Client: The target is the YwqK family antitoxin of a Corallococcus toxin-antitoxin system.

Target sequence: MQRVQFDDLMVGDDQLMFWGDRPFSGVAFELFPNGRLAIETGYAEGLMEGGSRTWSELGVVVEEVQHWGGVRHGPSRSWDEEGRLRVEAVYEYGILVAEQRWSESGEKEGGWRMGPDDKLFRMLELNRARFGGRAPPV

Starting nanobody: QVQLVESGGGLVQAGGSLRLSCVVSGSLFYIATLGWYRQAPGKQRELVAAINKKGSTNYVDSVKGRFTISKDNAKKTVYLQMNSLKPEDTADYFCNLYRKGNPDYNVWGQGTQVTVSS

Predicted complex (target, then binder):
Amino acid sequence: MQRVQFDDLMVGDDQLMFWGDRPFSGVAFELFPNGRLAIETGYAEGLMEGGSRTWSELGVVVEEVQHWGGVRHGPSRSWDEEGRLRVEAVYEYGILVAEQRWSESGEKEGGWRMGPDDKLFRMLELNRARFGGRAPPV
Amino acid sequence: QVQLVESGGGLVQAGGSLRLSCVVSGSLFYIATLGWYRQAPGKQRELVAAINKKGSTNYVDSVKGRFTISKDNAKKTVYLQMNSLKPEDTADYFCNLYRKGNPDYNVWGQGTQVTVSS
């Protein structure tokens, strides 16, 4: 699996990421100035695909995201720097479809789920129909 | 969960000065491009100044020589020093954190109003 520094990638047309003259497949990473790992992101053929992970400067994982086709697709989670879960969400085709938040004390703060009356519901249905045979199951 | 909180806006007479501050939560501060944008009523939001992770700066022509962007890494704060203010600088000013090639990291503050009276 190819592992490259993000700064060595070039943004091409249509927002594809290139390594040299080829669309990038592999893992791109970036370091904080202190040398610790800041971000790792998976790519397939120039588009974000698979897992992405973000750390604090102290080395604590603060975000995990799944991508397909360059957009969020699948579960995502974020934590504060003390390791407390703060947000758990599900995306499909870049569209938020469910979200749960927690307070610093661990109490649930208003969950939400996509429904038929939400603005993006029709777009979600169109994307499911268009990409459902190719995208990873959520 | 990166948050950007602006402060320092207000009412000032033409020729005056203001300093805007934007406190950034989280460690993406160190590796992102930070910027100030502004939006006047009825106009599109425009870049005013940006500073990248290496400290290189960029300014729109209309503010060169009058505005200075800077940052304080210890406080995770980016500043916009605005001197020789003109009525046409009146706008909402927004702090932005951006990482090229990754739409997941394009975060905006709520803005702070600057009004320059003649």

Consultant: All structures and binding changes here are computed, not measured, and reflect how a prediction model rates each variant's interface.

Client: Numbering sequentially along each chain, which direction does binding move with arginine in place of the binder's Ser27?

Consultant: Sharply downward, in the prediction. Serine rests against the target's Phe32, Ser56 and Glu57 and hydrogen-bonds to the Glu57 backbone. Arginine finds no lasting partner, and the nanobody sits differently, so a long, charged side chain seems a poor fit here. The starting design remains the running best.

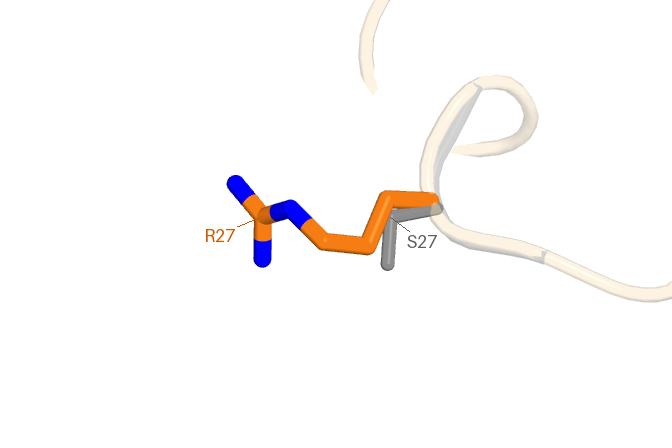
Arginine in place of binder Ser27, with the old binder overlaid on the new pose; old side chains are gray, new ones orange and target residues blue, though none is near enough to appear here. Here and below, any dashes link polar atoms that lie close in one sampled model; a bond that most other predictions lack is treated as absent in the text.

Client: Assess whether leucine in place of the binder's Lys100 damages binding.

Consultant: It does; predicted binding suffers. Both side chains lie against the target's Val11, so that contact doesn't explain the drop. Lysine's flexibility or charged tip may matter, and it stays.

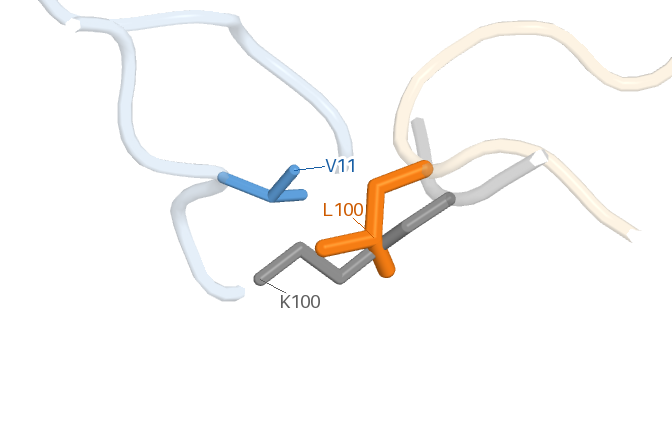
Leucine in place of binder Lys100, with target Val11.

Client: Is binding impaired by phenylalanine in place of the binder's Leu28?

Consultant: Yes, it is predicted to be. Leucine sits against the target's Ile39, and phenylalanine keeps that contact while also reaching Thr54. The rigid ring may fit this surface less well despite touching more of it, so leucine is retained.

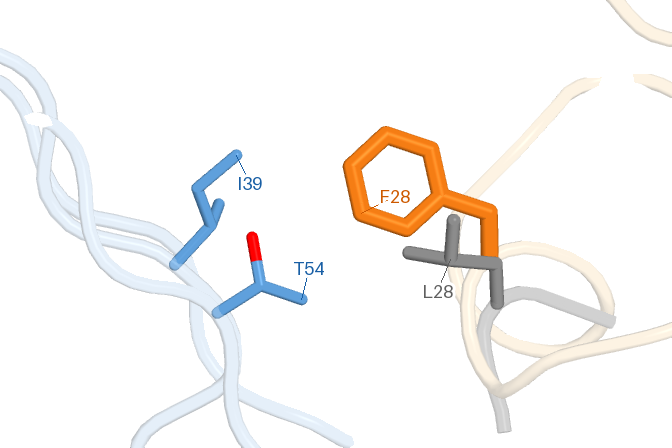
Phenylalanine in place of binder Leu28, with target Ile39 and Thr54.

Client: Which way does binding move when the binder has tyrosine in place of Ser27, proline in place of Ile31 and asparagine in place of Asp104?

Consultant: Downward, as modelled. Tyrosine trades serine's contacts for the target's Val62. Proline only grazes target Glu30, where isoleucine covered Glu30, Phe32 and Ile39. Neutral asparagine gives up aspartate's salt bridge to target Arg72 and hydrogen bond to His67. Binder Lys76 also loses its salt bridge to target Glu57. No single substitution can be blamed, and none carries forward.

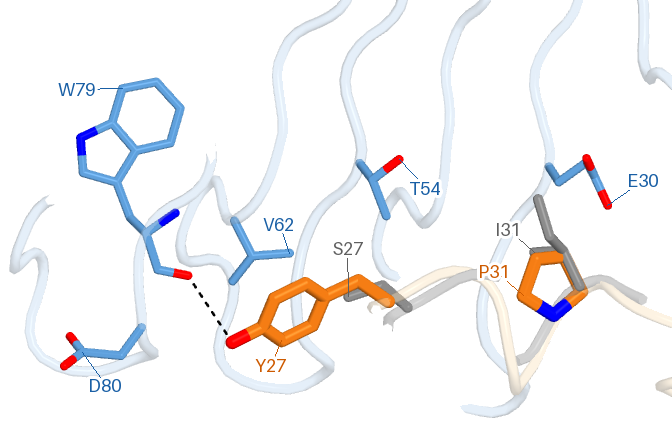
Tyrosine in place of binder Ser27 and proline in place of Ile31, with the old binder overlaid on the new pose and target residues including Glu30 and Val62.

Client: Assess whether methionine in place of the binder's Asn102 harms binding.

Consultant: It doesn't; computed binding is about the same. Methionine keeps asparagine's contact with target Met48 and adds Phe6, Ile39 and Thr41. Other contacts form too, but binder Ser27, Tyr30 and Ile31 each lose some packing, which may cancel the gains. The running best is unchanged.

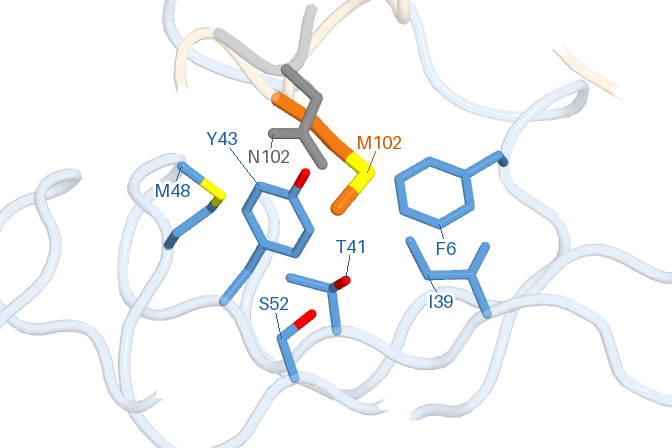
Methionine in place of binder Asn102, with target residues including Phe6, Ile39, Thr41 and Met48.

Client: Is binding impaired by proline in place of the binder's Ser27, serine in place of Gly101 and asparagine in place of Asp104?

Consultant: Yes, the prediction is weaker, and the variant is set aside. Proline still lies against target Phe32 and Ser56 but cannot donate the hydrogen bond to the Glu57 backbone. Where glycine only brushed the target, the new serine meets its Phe6 and hydrogen-bonds to Glu30. Asparagine lets go of target His67 and Arg72. The lost polar contacts plausibly outweigh the new one.

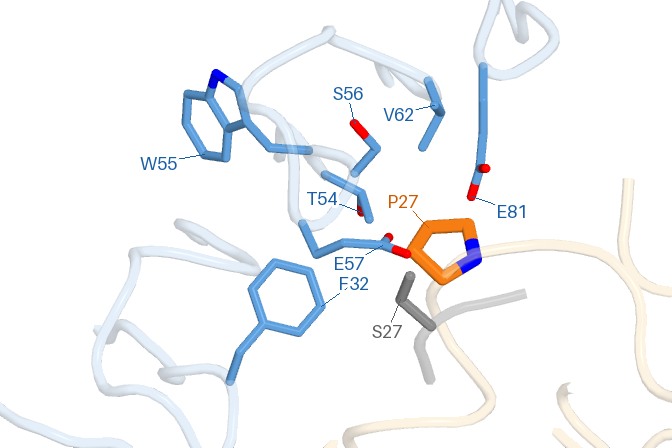
Proline in place of binder Ser27, with target residues including Phe32, Ser56, Glu57 and Val62.

Client: Where does binding go with serine in place of the binder's Ala32, threonine in place of Asn52 and proline in place of Lys100?

Consultant: Steeply downward, by prediction, with no reliable placement of the nanobody. Binder Ala32 and Asn52 have no lasting target contacts to lose, while Lys100 lies against target Val11. Proline might distort the CDR3 loop, but its effect isn't isolated. All three are dropped.

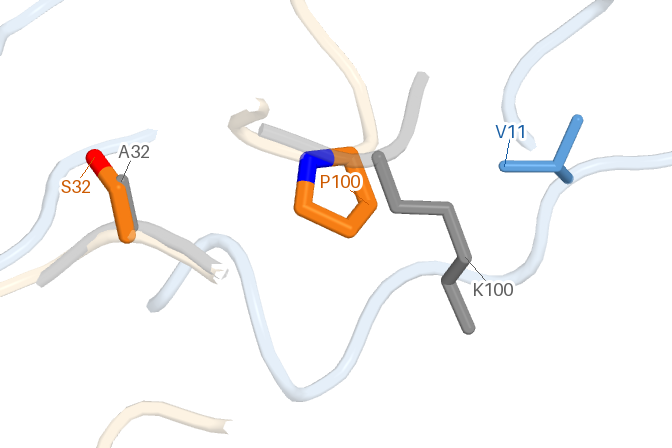
Proline in place of binder Lys100 and serine in place of Ala32, overlaid on the earlier pose, with target Val11.

Client: Assess whether glutamine in place of the binder's Leu28 damages binding.

Consultant: It does; binding is expected to weaken. Glutamine loses leucine's hold on target Ile39 and only skims Ala38 and Thr54, probably because a polar amide suits this greasy patch poorly. A new hydrogen bond from binder Ser27 to target Glu81 doesn't make up for it, so leucine stays.

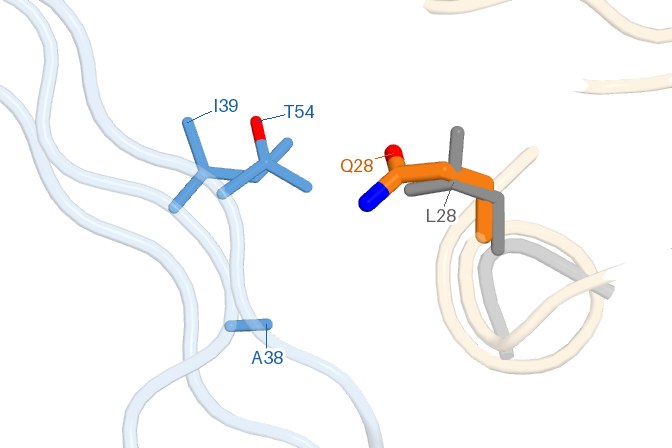
Glutamine in place of binder Leu28, with target Ala38, Ile39 and Thr54.

Client: Is binding impaired by phenylalanine in place of the binder's Tyr30, glutamate in place of Gly101 and glycine in place of Asp104?

Consultant: Yes, modelled binding is impaired. Phenylalanine keeps target Pro33 but loses Phe32 and Glu57. Glutamate reaches target Phe6 and makes a backbone hydrogen bond to Tyr43, yet brings its negative charge close to Glu30. Glycine abandons target His67 and Arg72. Repulsion and the missing salt bridge could both contribute, and the starting design is still the running best.

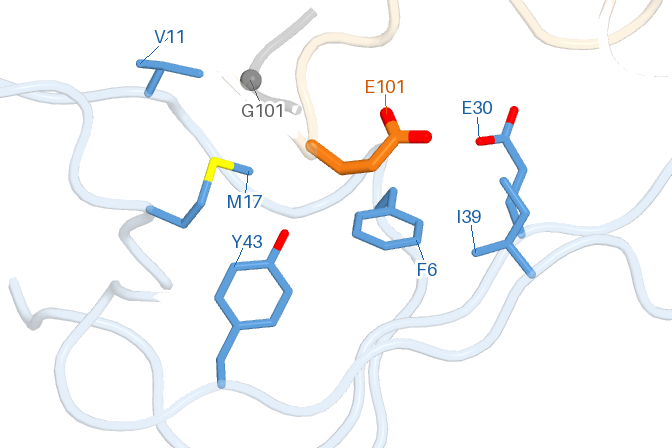
Glutamate in place of binder Gly101, with target residues including Phe6, Glu30 and Tyr43.

Client: Which direction does binding move with phenylalanine in place of the binder's Lys100?

Consultant: Far downward, as computed. Lysine lies against target Val11, whereas this variant has no trustworthy pose from which to read contacts. Together with the leucine result, that suggests a hydrophobic side chain cannot stand in for this lysine, which is kept.

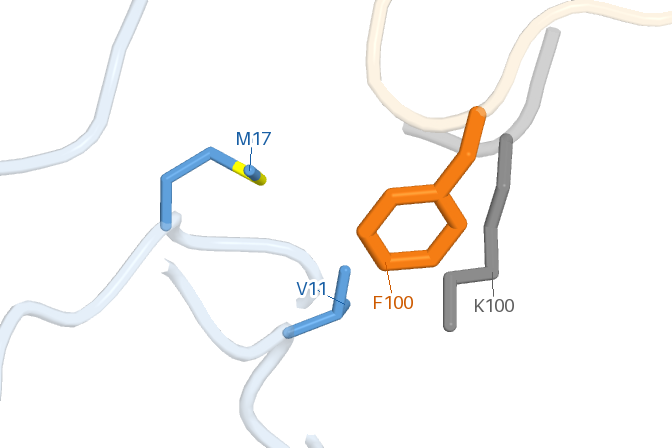
Phenylalanine in place of binder Lys100, with target Val11 and Met17.

Client: Assess whether histidine in place of the binder's Tyr30 hurts binding.

Consultant: It does; predicted binding suffers badly, and the substitution is discarded. Tyrosine leans on target Phe32, Pro33 and Glu57. With histidine the nanobody's placement becomes uncertain, so the contacts can't explain the size of the loss.

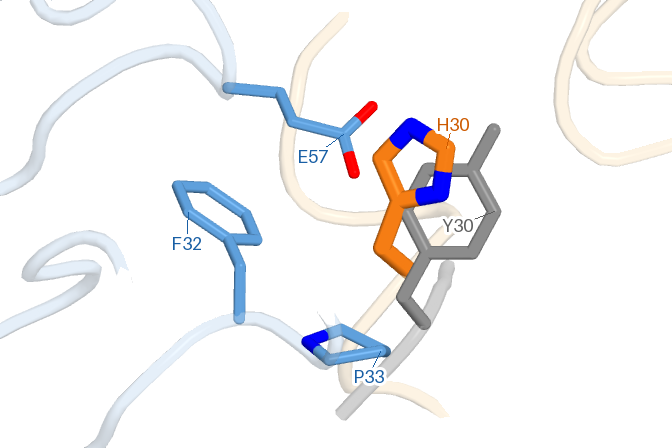
Histidine in place of binder Tyr30, with target Phe32, Pro33 and Glu57.

Client: Is binding impaired by threonine in place of the binder's Asp104?

Consultant: Yes, according to the prediction. Threonine makes neither the salt bridge to target Arg72 nor the hydrogen bond to His67, and new contacts from binder Asn102 to target Phe6 and Tyr43 don't compensate. This lone substitution points to the value of the negative charge, in line with the asparagine and glycine variants. Aspartate stays.

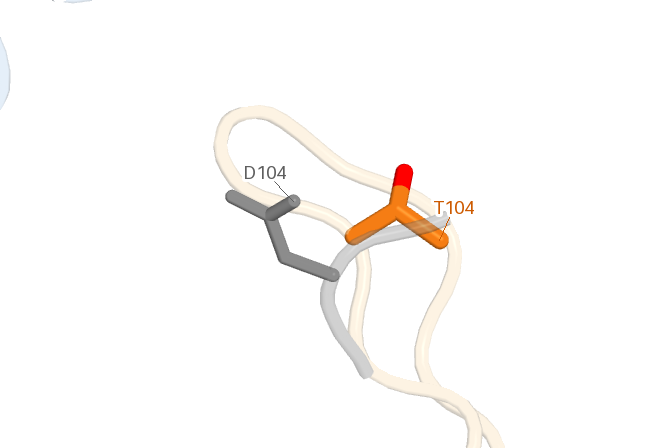
Threonine in place of binder Asp104, with the old binder overlaid on the new pose and no target residue near enough to draw.

Client: Which way does binding move with leucine in place of the binder's Arg99?

Consultant: Upward, in the prediction, making this the running best. Arginine lies against target Phe6 and Ile39 and forms a salt bridge with Glu30, while leucine just grazes Ile39. Binder Gly101 gains a backbone hydrogen bond to target Tyr43, and binder Ile31 leaves target Ile39. These contacts don't readily explain the gain. Perhaps holding a charge among hydrophobic residues costs more than the salt bridge returns.

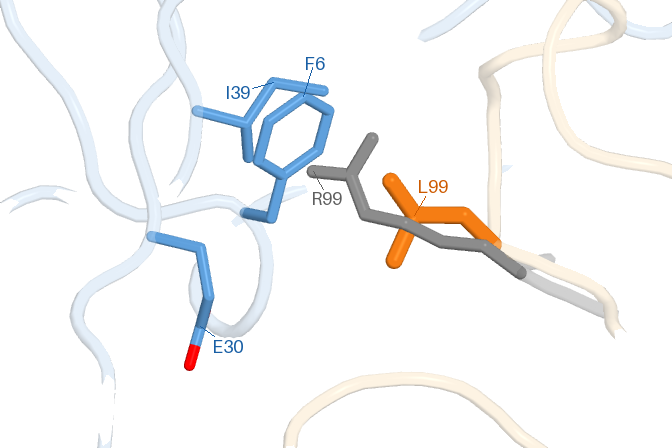
Leucine in place of binder Arg99, with target Phe6, Glu30 and Ile39.

Client: With binder Leu99 carried forward, assess whether valine in place of Tyr30 damages binding.

Consultant: It doesn't; modelled binding improves, and valine joins the running best. It keeps only target Pro33 of tyrosine's partners, while binder Ser27 loses its packing against target Glu57 and gains a hydrogen bond to Glu81. That bond also appears in weaker variants, so the cause is unclear, but an aromatic ring seems dispensable here.

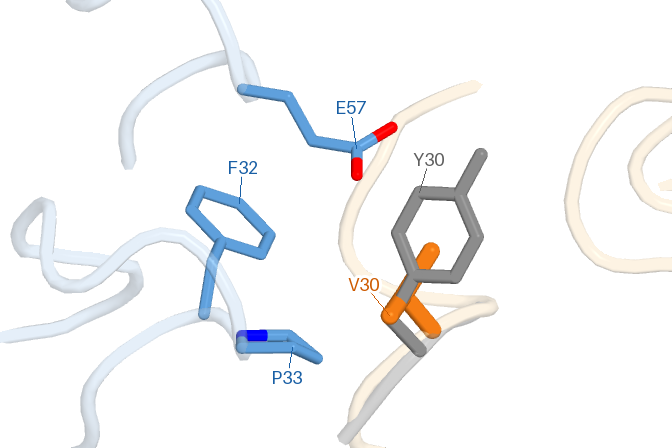
Valine in place of binder Tyr30, with target Phe32, Pro33 and Glu57.

Client: Is binding impaired by tyrosine in place of the binder's Ser27, arginine in place of Val30 and leucine in place of Ala32?

Consultant: Not at all; it's predicted to be enhanced, and all three carry forward. Tyrosine gives up serine's hydrogen bonds but spreads across target Ser56, Val62 and Glu81. Arginine keeps target Pro33 and adds a salt bridge to Glu57. Leucine, like alanine, makes no lasting contact. Elsewhere, binder Leu28 gains target Phe32 and Ala38, and binder Gln1 hydrogen-bonds to target Tyr91, though binder Lys100 and Tyr105 each lose a contact. The charge pairing and broader packing may both help, but the credit belongs to the set.

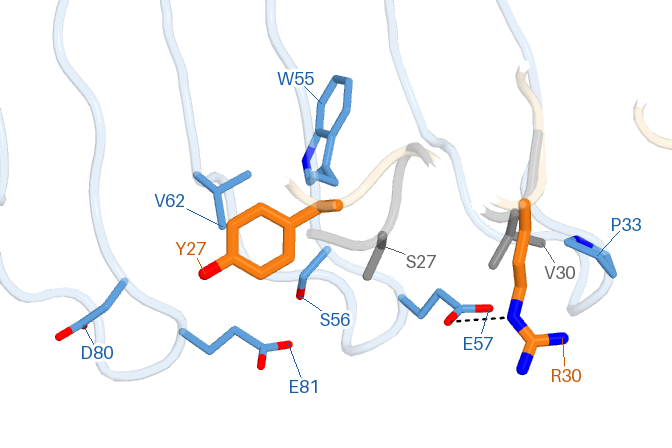
Tyrosine in place of binder Ser27 and arginine in place of Val30, with target residues including Pro33, Ser56, Glu57, Val62 and Glu81.

Client: Which design is best overall?

Consultant: The one carrying Tyr27, Arg30, Leu32 and Leu99, which is predicted to bind far better than the start, with a confidently modelled interface.

Its sequence: QVQLVESGGGLVQAGGSLRLSCVVSGYLFRILTLGWYRQAPGKQRELVAAINKKGSTNYVDSVKGRFTISKDNAKKTVYLQMNSLKPEDTADYFCNLYLKGNPDYNVWGQGTQVTVSS

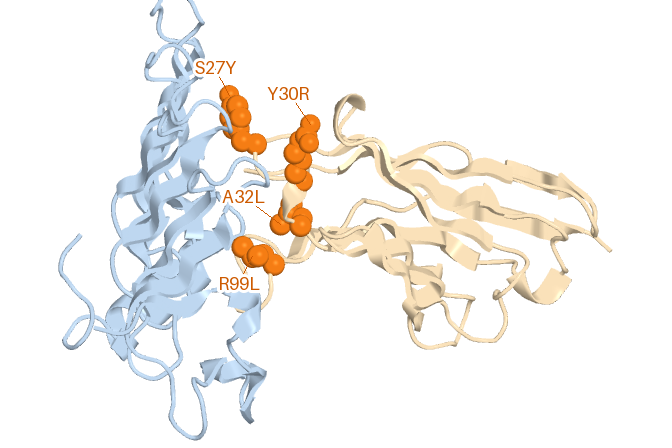
The whole final complex, with the target pale blue, the binder pale orange and side chains that differ from the start as orange spheres.

Client: What does this target want from a binder?

Consultant: In CDR1, the predictions favor aliphatic side chains, Leu28 and Ile31, over the target's hydrophobic patch around Phe32 and Ile39. They also favor, as a set with binder Leu32, a tyrosine at 27 against target Val62 and an arginine at 30 beside target Glu57. In CDR2, Lys53 pairs with target Asp7 and Glu30, though no variant tests it.

In CDR3, they favor leucine over arginine at 99, near target Phe6 and Ile39, and aspartate at 104, facing target His67 and Arg72. Lysine is preferred at 100, where in the best design it lies against target Val11 and hydrogen-bonds to the backbone of Asp7 and Leu9.

On the binder, they disfavor arginine at 27, phenylalanine or glutamine at 28, histidine at 30, hydrophobic replacements at 100 and losing the charge at 104. Less certainly, an acidic side chain near target Glu30 is also best avoided. Extra contacts alone don't ensure better predicted binding.